A phenylalanine sits on a loop of the bacterial ribosomal RNA large subunit methyltransferase H, next to a proline and just before the start of a helix. Around it lies a patch of hydrophobic side chains with a rim of charged ones. This is the site addressed by our binder, a 69-residue minibinder with three helices.

Target sequence: MKVHIVAVGKLKNGYVAEGVKDYYERIKHYIPITMVETKQENPFNMTTKEGFHIVLDAQGKLMTSEEFASFIEDLLTTQSNDVYFYIGGPEGFSEAFKNNAQMRISLSLMTFPHELARLFFLEQLYRALTIIKGEKYHK

Starting binder: GVRDTEFEKEDIRTLVRSLMRTGDPRFYEGVERMLEEYAAREAGHPKMHELFRAIREELRRMYEEALAQ

Folding the sequences together gives this model.
């Protein structure tokens, strides 16, 4: 099983992009992961791939970091197919696109601008993996 | 480049607009605490520590400026 991060839009060259890359490289040490940037605001072509498709949406199921870690652990132990996480661009996703996913989740009460949302999602995914492994992520 | 500075500030500016639209300062306080926690968790990683501190400082500056208007 591989995790795919499908993110709408390019990050500008800057501090946020460097942070996203840093967390992505940390995550690669724990799980097979890829990250794809697309210009499509609603990448329907990706949702036709066999796998478990999850949309990040402010109205989705709200999870704490501990709940997200348990969710990730369940996926890693029970899913045989690849897992796809979708991070929207500045315009967000249409309802039609969100309805194509098996699940909609939220990791925050606030909707963040798309570059910050990508940074914070990768931090939360890294944090989840450290919780699963029993590692202390305290700096 | 010139765009790097402008784009990062535009994201924070957009966040400030969203926070102001809530009319509830607890949302701003929540984001502030989250960024402080992220910075603390990265205390052993200077580049990431500085990233979260920089985001937090810019957010506070712009939010306070927006309140003063």
């Amino acid at each position: 099983m591989k995790v795919h991060i499908v993110a709408v839009g390019k990050l500008k060259n800057g501090y946020v992009a460097e942070g996203v890359k840093d967390y992505y490289e940390r995550i690669k040490h724990y799980i097979p992961i890829t990250m794809v940037e697309t210009k499509q605001e609603n990448p329907f072509n990706m949702t036709t791939k066999e796998g478990f498709h999850i949309v990040l949406d402010a109205q989705g199921k709200l999870m704490t970091s501990e709940e997200f870690a348990s969710f990730i652990e369940d996926l890693l132990t029970t899913q045989s197919n690849d897992v796809y996480f979708y991070i929207g661009g500045p315009e967000g996703f249409s309802e039609a696109f969100k309805n194509n996913a098996q699940m909609r989740i939220s990791l925050s009460l606030m909707t963040f601008p798309h570059e910050l949302a990508r940074l914070f999602f990768l931090e939360q995914l890294y944090r989840a993996l450290t919780i699963i492994k029993g590692e202390k992520y305290h700096k | 480049g010139v765009r790097d500075t402008e784009f990062e500030k535009e994201d924070i500016r957009t966040l400030v607009r969203s926070l102001m639209r809530t009319g509830d300062p607890r949302f701003y306080e929540g984001v502030e605490r989250m960024l402080e926690e992220y910075a603390a968790r990265e205390a052993g990683h200077p580049k990431m520590h500085e990233l979260f501190r920089a985001i937090r400082e810019e957010l506070r500056r712009m939010y306070e400026e927006a309140l003063a208007q």

Nothing here has been measured in a lab: the structures and all changes in binding are computed predictions. Every mutation is in the binder, and each mutant is built on and compared with the current lead, which at first is the starting design.

Do D4R and L51Y reduce the binder's affinity? D4 rests against the target's N13 and G14, and L51, on the third helix, against its Y15 and L119. Yes, predicted affinity falls. The model cannot place this mutant reliably, so any reason is a guess, but tyrosine may be too bulky for the leucine's space.

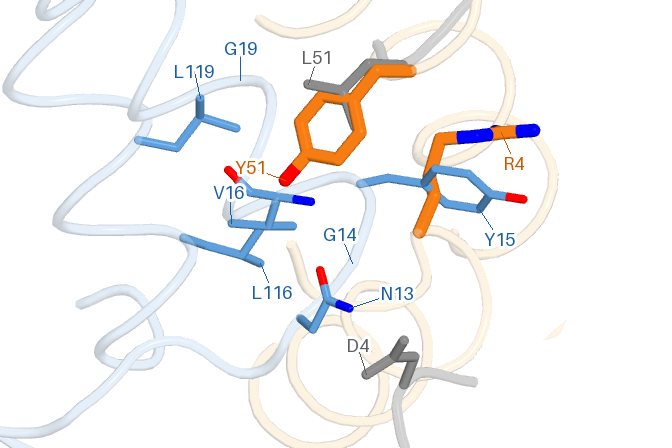
L51Y and D4R overlaid on the lead's pose, with old side chains gray, new ones orange and target residues, including N13, Y15 and L119, blue. These views use one predicted model apiece and draw its polar contacts as dashes; the text goes by what most predictions agree on, which may be fewer bonds.

Do F27R and V31R compromise binding relative to the current lead? Both sit on the second helix, where F27 touches the target's M110 and V31 meets that loop phenylalanine, F112. Yes, they compromise modelled binding. No dependable structure emerges, though two positive charges are probably poor partners for such greasy side chains.

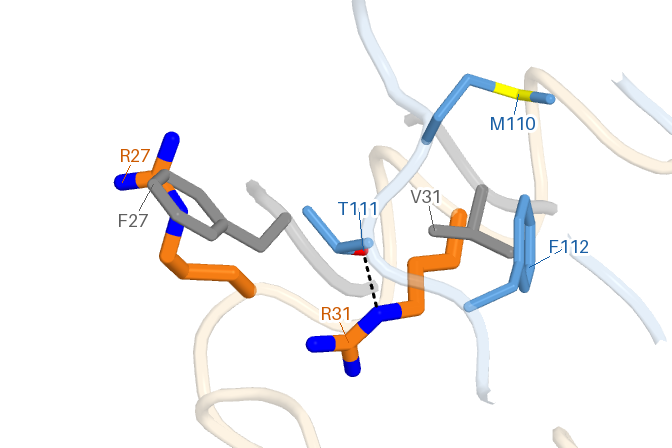
V31R and F27R beside target residues M110, T111 and F112.

Does the mutant with F27I and R41Y bind less well? F27 leans on the target's M110, while R41 lies along its R127 and Y137 and hydrogen-bonds to the Y137 backbone. Yes, far less well in the prediction, and with no clear pose. Removing a positive charge near R127 might sound helpful, but the arginine's hydrogen bond may be worth more, or the ring at position 27 may be missed.

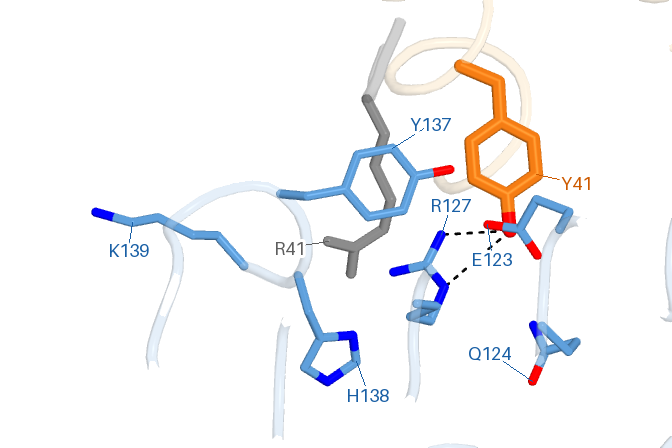
R41Y among target residues R127, Y137 and H138.

Is the pair L15V and R41Q affinity-enhancing, affinity-reducing or neutral? L15, on the first helix, covers the target's F112 and P113, and R41 reaches its Y137 backbone. The pair is predicted to be affinity-reducing. The new contacts are uncertain, but both replacements are shorter and may fall short of their partners.

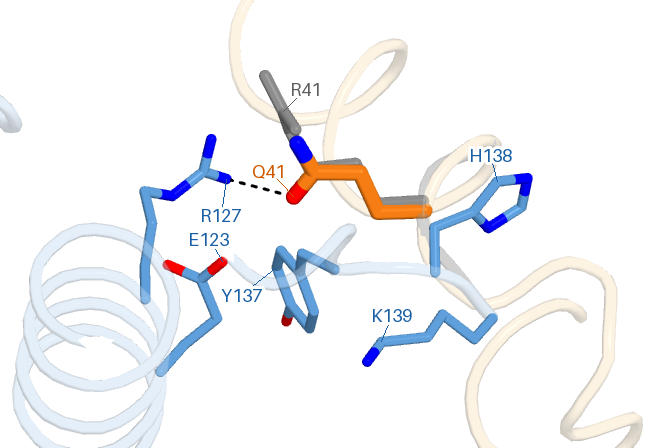
R41Q with target residues E123, R127 and Y137.

Do F7N and G44W improve or worsen binding? F7 lies against the target's K12 and E115, whereas G44, in a binder loop, has no lasting contact. They worsen computed binding greatly, leaving no trustworthy pose. Glycine allows backbone turns that tryptophan resists, so a distorted loop is one possible cause.

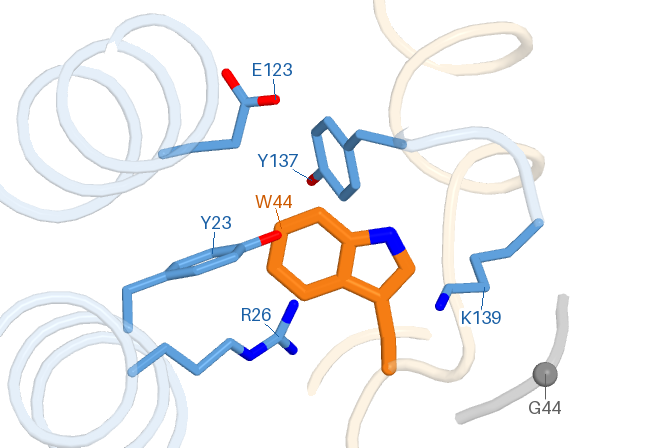
G44W superimposed on the lead's pose, with target residues Y23, R26 and Y137.

If the current lead acquires F7N and V31P, which way does binding move? F7 borders the target's K12 and E115, and V31 its F112. Downward, the model predicts. It settles on no firm arrangement, but proline lacks the backbone hydrogen that a helix relies on and could kink the second helix.

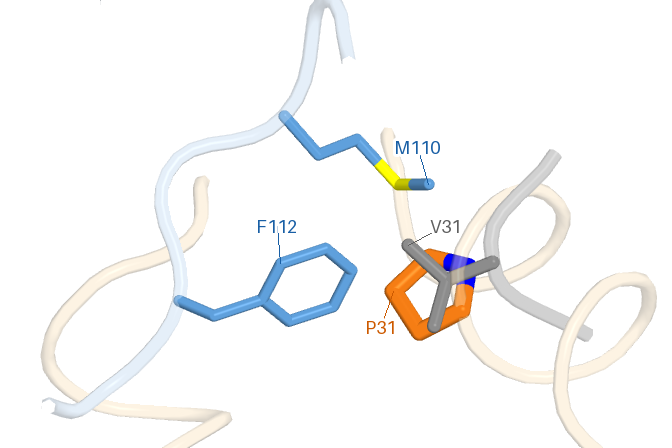
V31P next to target residues M110 and F112.

Do E8H and I55M reduce affinity? E8 touches the target's Y15 and hydrogen-bonds to the backbone of Y15 and V16, while I55 only grazes its L116 and L119. Yes, expected affinity drops sharply, and the pose is unresolved. A carboxylate suits the exposed backbone NH groups at the start of a helix, and histidine is probably a poor substitute.

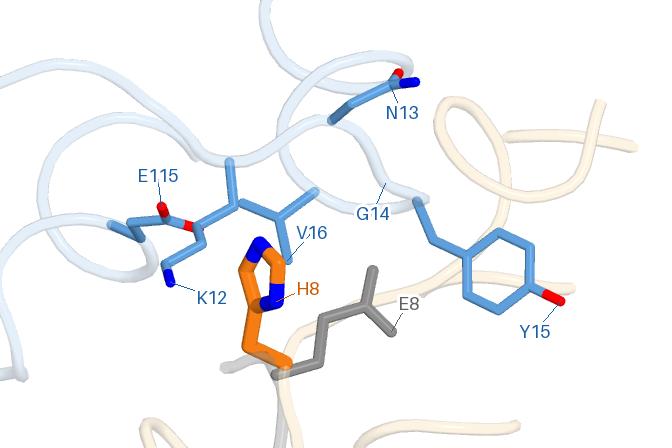
E8H laid over the lead's pose near target residues G14, Y15 and V16.

Do Y38D and K47S compromise binding? Y38 presses on the target's F120 and E123 and hydrogen-bonds to E123 and Q124, and K47 forms a salt bridge with its E18. Yes, predicted binding suffers badly. With no reliable structure we can only reason from chemistry: the pair gives up a ring and a salt bridge, and brings an acid toward the acidic E123.

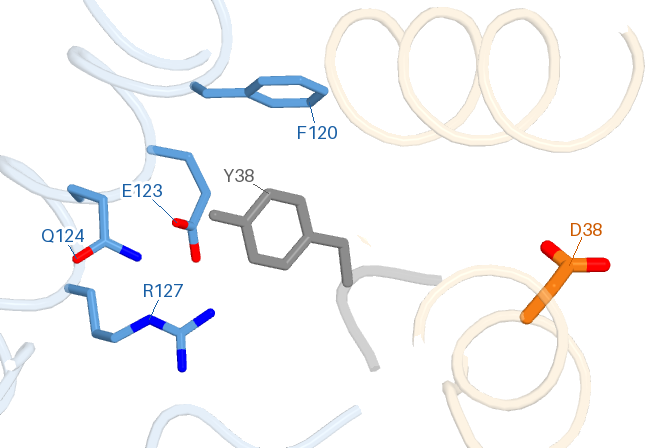
Y38D set onto the lead's pose, with target residues F120, E123 and Q124.

Does the mutant with R3D and E8K bind less well? R3 sits near a like charge, the target's K12, and E8 holds the target backbone at Y15 and V16. Yes, it is modelled to bind far less well, with no definite placement. Lysine cannot accept the glutamate's hydrogen bonds, which may outweigh any relief of repulsion at position 3.

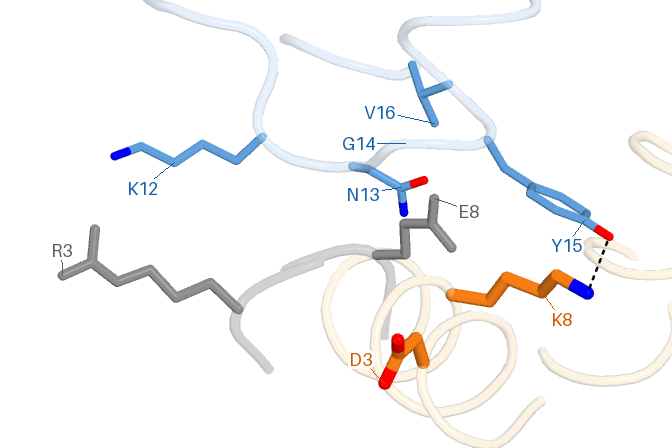
E8K and R3D near the target stretch from K12 to V16.

How should we classify E8N with A43Y: enhancing, reducing or neutral? E8 bonds to that same target backbone, and A43 is a binder loop residue with no regular partner. Strongly affinity-reducing, by prediction. The geometry is unknown, but asparagine may lack the necessary reach and charge. Three different replacements of E8 have now fared badly, although each came with a second mutation.

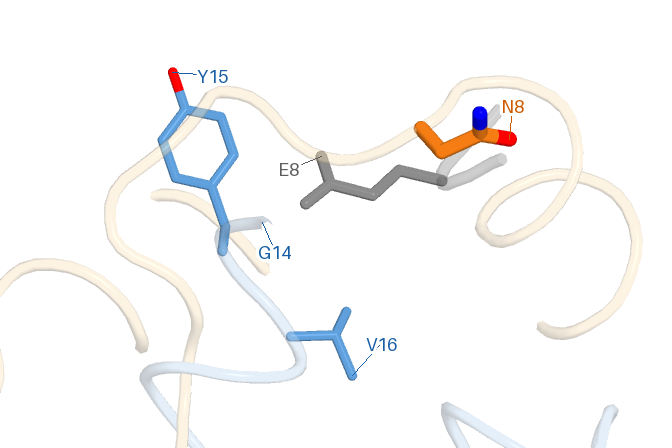
E8N overlaid on the lead's pose beside target residues G14, Y15 and V16.

Can we tell whether A40E and I55K improve or worsen binding to the target? A40 keeps no consistent contact, and I55 just brushes the target's L116 and L119. They worsen it greatly, according to the model, which offers no convincing pose. Such light contacts hardly explain the loss, though lysine may be burying a charge in hydrophobic surroundings.

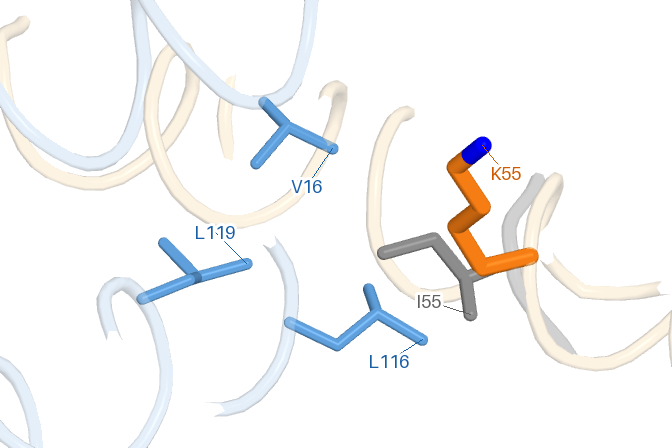
I55K placed on the lead's pose, with target residues V16, L116 and L119.

Suppose the current lead gains D11E and F27Y: where does binding go? D11 touches the target's P113 and L116, close to the like charge of its E115, and F27 rests on its M110. Predicted binding goes steeply upward, and this mutant becomes the current lead.

E11 now hydrogen-bonds to the target backbone at E115 and L116. One extra methylene seems to carry the carboxylate to the start of that helix, despite the nearby negative charge. Y27 only skims the target's M110, making E11 the likelier contributor, though the two are not separated. Meanwhile, the binder's E8 loses its backbone bonds in this model, so a good prediction does not strictly require them.

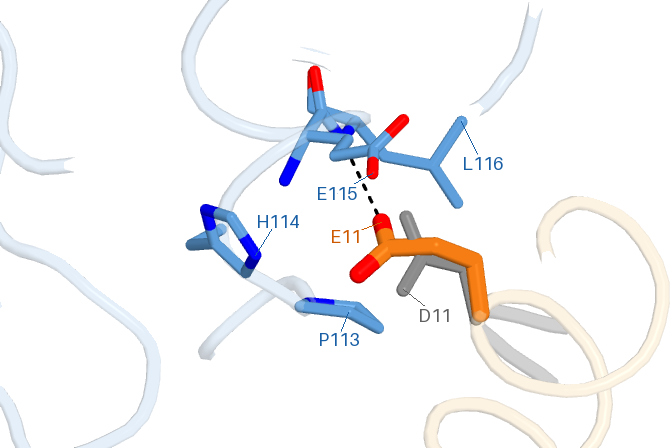
D11E against target residues P113, H114, E115 and L116.

Do Y38V and R41W lower affinity from this new level? Y38 contacts the target's F120 and hydrogen-bonds to its E123, while R41 bonds to the target backbone at Y137 and H138. Yes, computed affinity is far lower, and the binder's position is in doubt. Valine probably leaves a gap, and a rigid tryptophan is unlikely to reproduce the arginine's bonds.

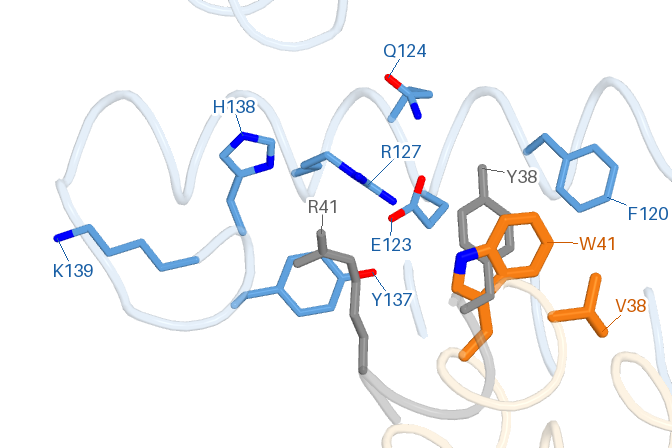
R41W and Y38V superimposed on the lead's pose, with target residues F120, E123, R127 and Y137.

Do L15W and M48V compromise the current lead's binding? L15 sits on the target's F112 and P113, and M48 stretches across its G19, D22 and Y23. Yes, severely, in the prediction. There is no sound pose to inspect, but tryptophan may crowd one snug site while valine underfills the other.

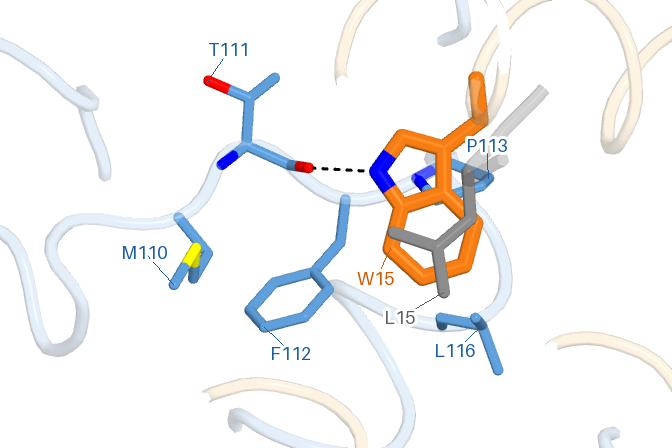
L15W beside target residues F112, P113 and L116.

Does the mutant with D4L and F7N bind less well? In the current lead, D4 has no stable contact, and F7 touches the target's K12 and N13. No, it is predicted to bind far better, and both mutations are carried forward.

N7 keeps contact with the target's K12 and adds a hydrogen bond to its E115, while L4 lightly touches its Y15. The binder's E8 regains its bonds to the target backbone at Y15 and V16, though L51 slips off the target's L119. A small polar residue plausibly suits this charged rim, but the credit belongs to the pair. The earlier losses with F7N may therefore reflect G44W and V31P, or the different lead they were built on.

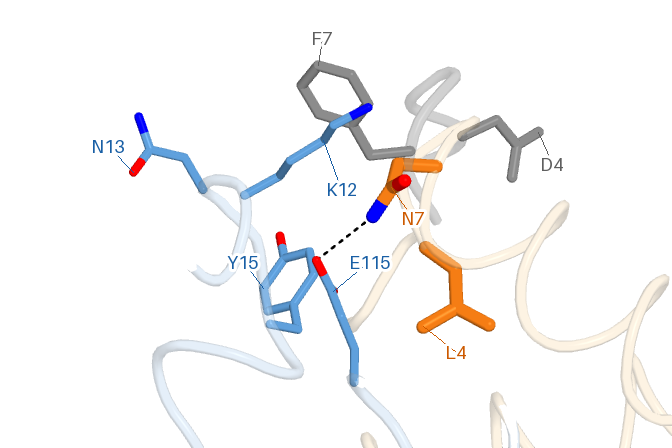
F7N and D4L with target residues K12, N13, Y15 and E115.

Are N7I and M34E, taken together, enhancing, reducing or neutral? N7 touches the target's K12 and bonds to its E115, and M34 nestles against its F112 and F120. They are strongly affinity-reducing in the model. I7 still meets K12 but cannot make the hydrogen bond, and E34 leaves both rings, merely grazing the target's S108 and L109. A charge is probably unwelcome on that aromatic surface, though either change could be costly.

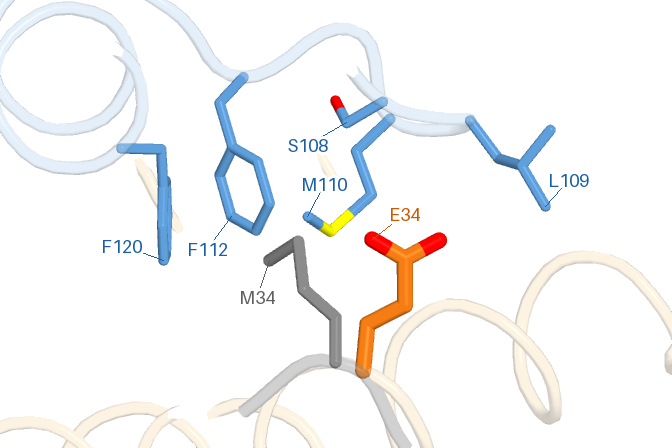
M34E among target residues S108, L109, F112 and F120.

Do E11D and H45N improve binding or worsen it? E11 bonds to the target backbone at E115 and L116, and H45 hydrogen-bonds to the target's D22. They worsen predicted binding. D11 keeps its contact with the target's P113 and stays near the charge of E115, but loses the backbone bonds, while N45 makes only glancing contact with the target's D22 and R26. This fits the idea that reach matters at position 11, although the lost histidine bond may also count.

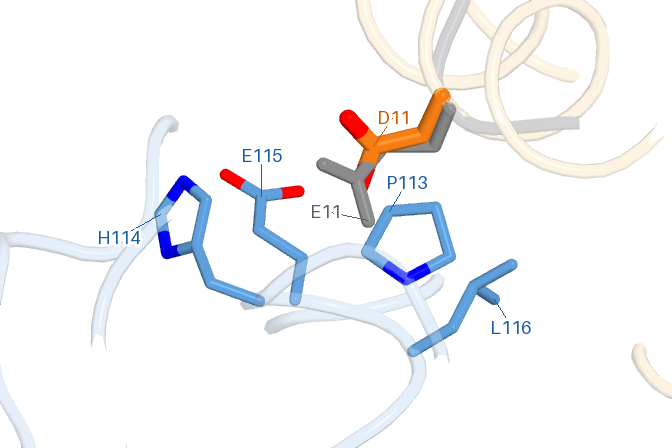
E11D alongside target residues P113, E115 and L116.

The best design overall carries D4L, F7N, D11E and F27Y, and is predicted to bind far better than the start, with a confidently modelled interface.

Final binder: GVRLTENEKEEIRTLVRSLMRTGDPRYYEGVERMLEEYAAREAGHPKMHELFRAIREELRRMYEEALAQ

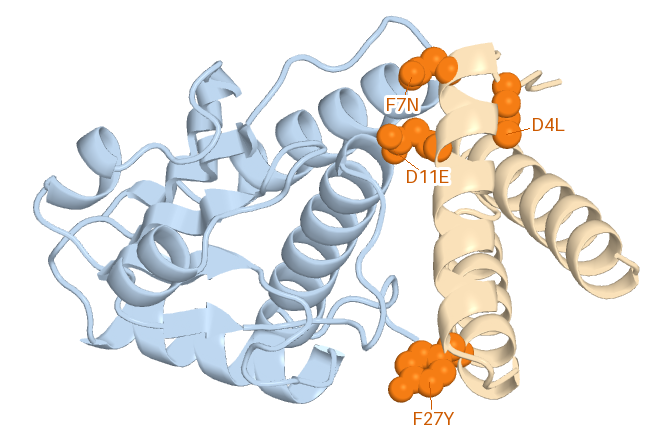
The whole final complex, with the target pale blue, the binder pale orange and side chains that differ from the start as orange spheres.

So what does this target want from a binder? The predictions favor glutamates at binder positions 8 and 11, long enough to accept hydrogen bonds from the target backbone at Y15 and V16 and at E115 and L116. Nearby, they favor asparagine at position 7 paired with leucine at 4. In the middle, they favor well-fitted hydrophobic side chains, with the binder's L15, V31 and M34 around the target's F112, a ring at position 27 beside its M110, and a tyrosine at 38 on its F120. Toward the edge, the preferred design keeps R41 bonded to the target's backbone, M48 against its Y23, and H45 and K47 paired with its acidic D22 and E18.

Because the mutations come in pairs, lessons about single positions remain inferences. With that caution, the predictions argue against putting charges on the hydrophobic patch, shortening side chains that reach the target's backbone, forcing bulky rings into snug sites or a glycine loop, and placing proline within a helix.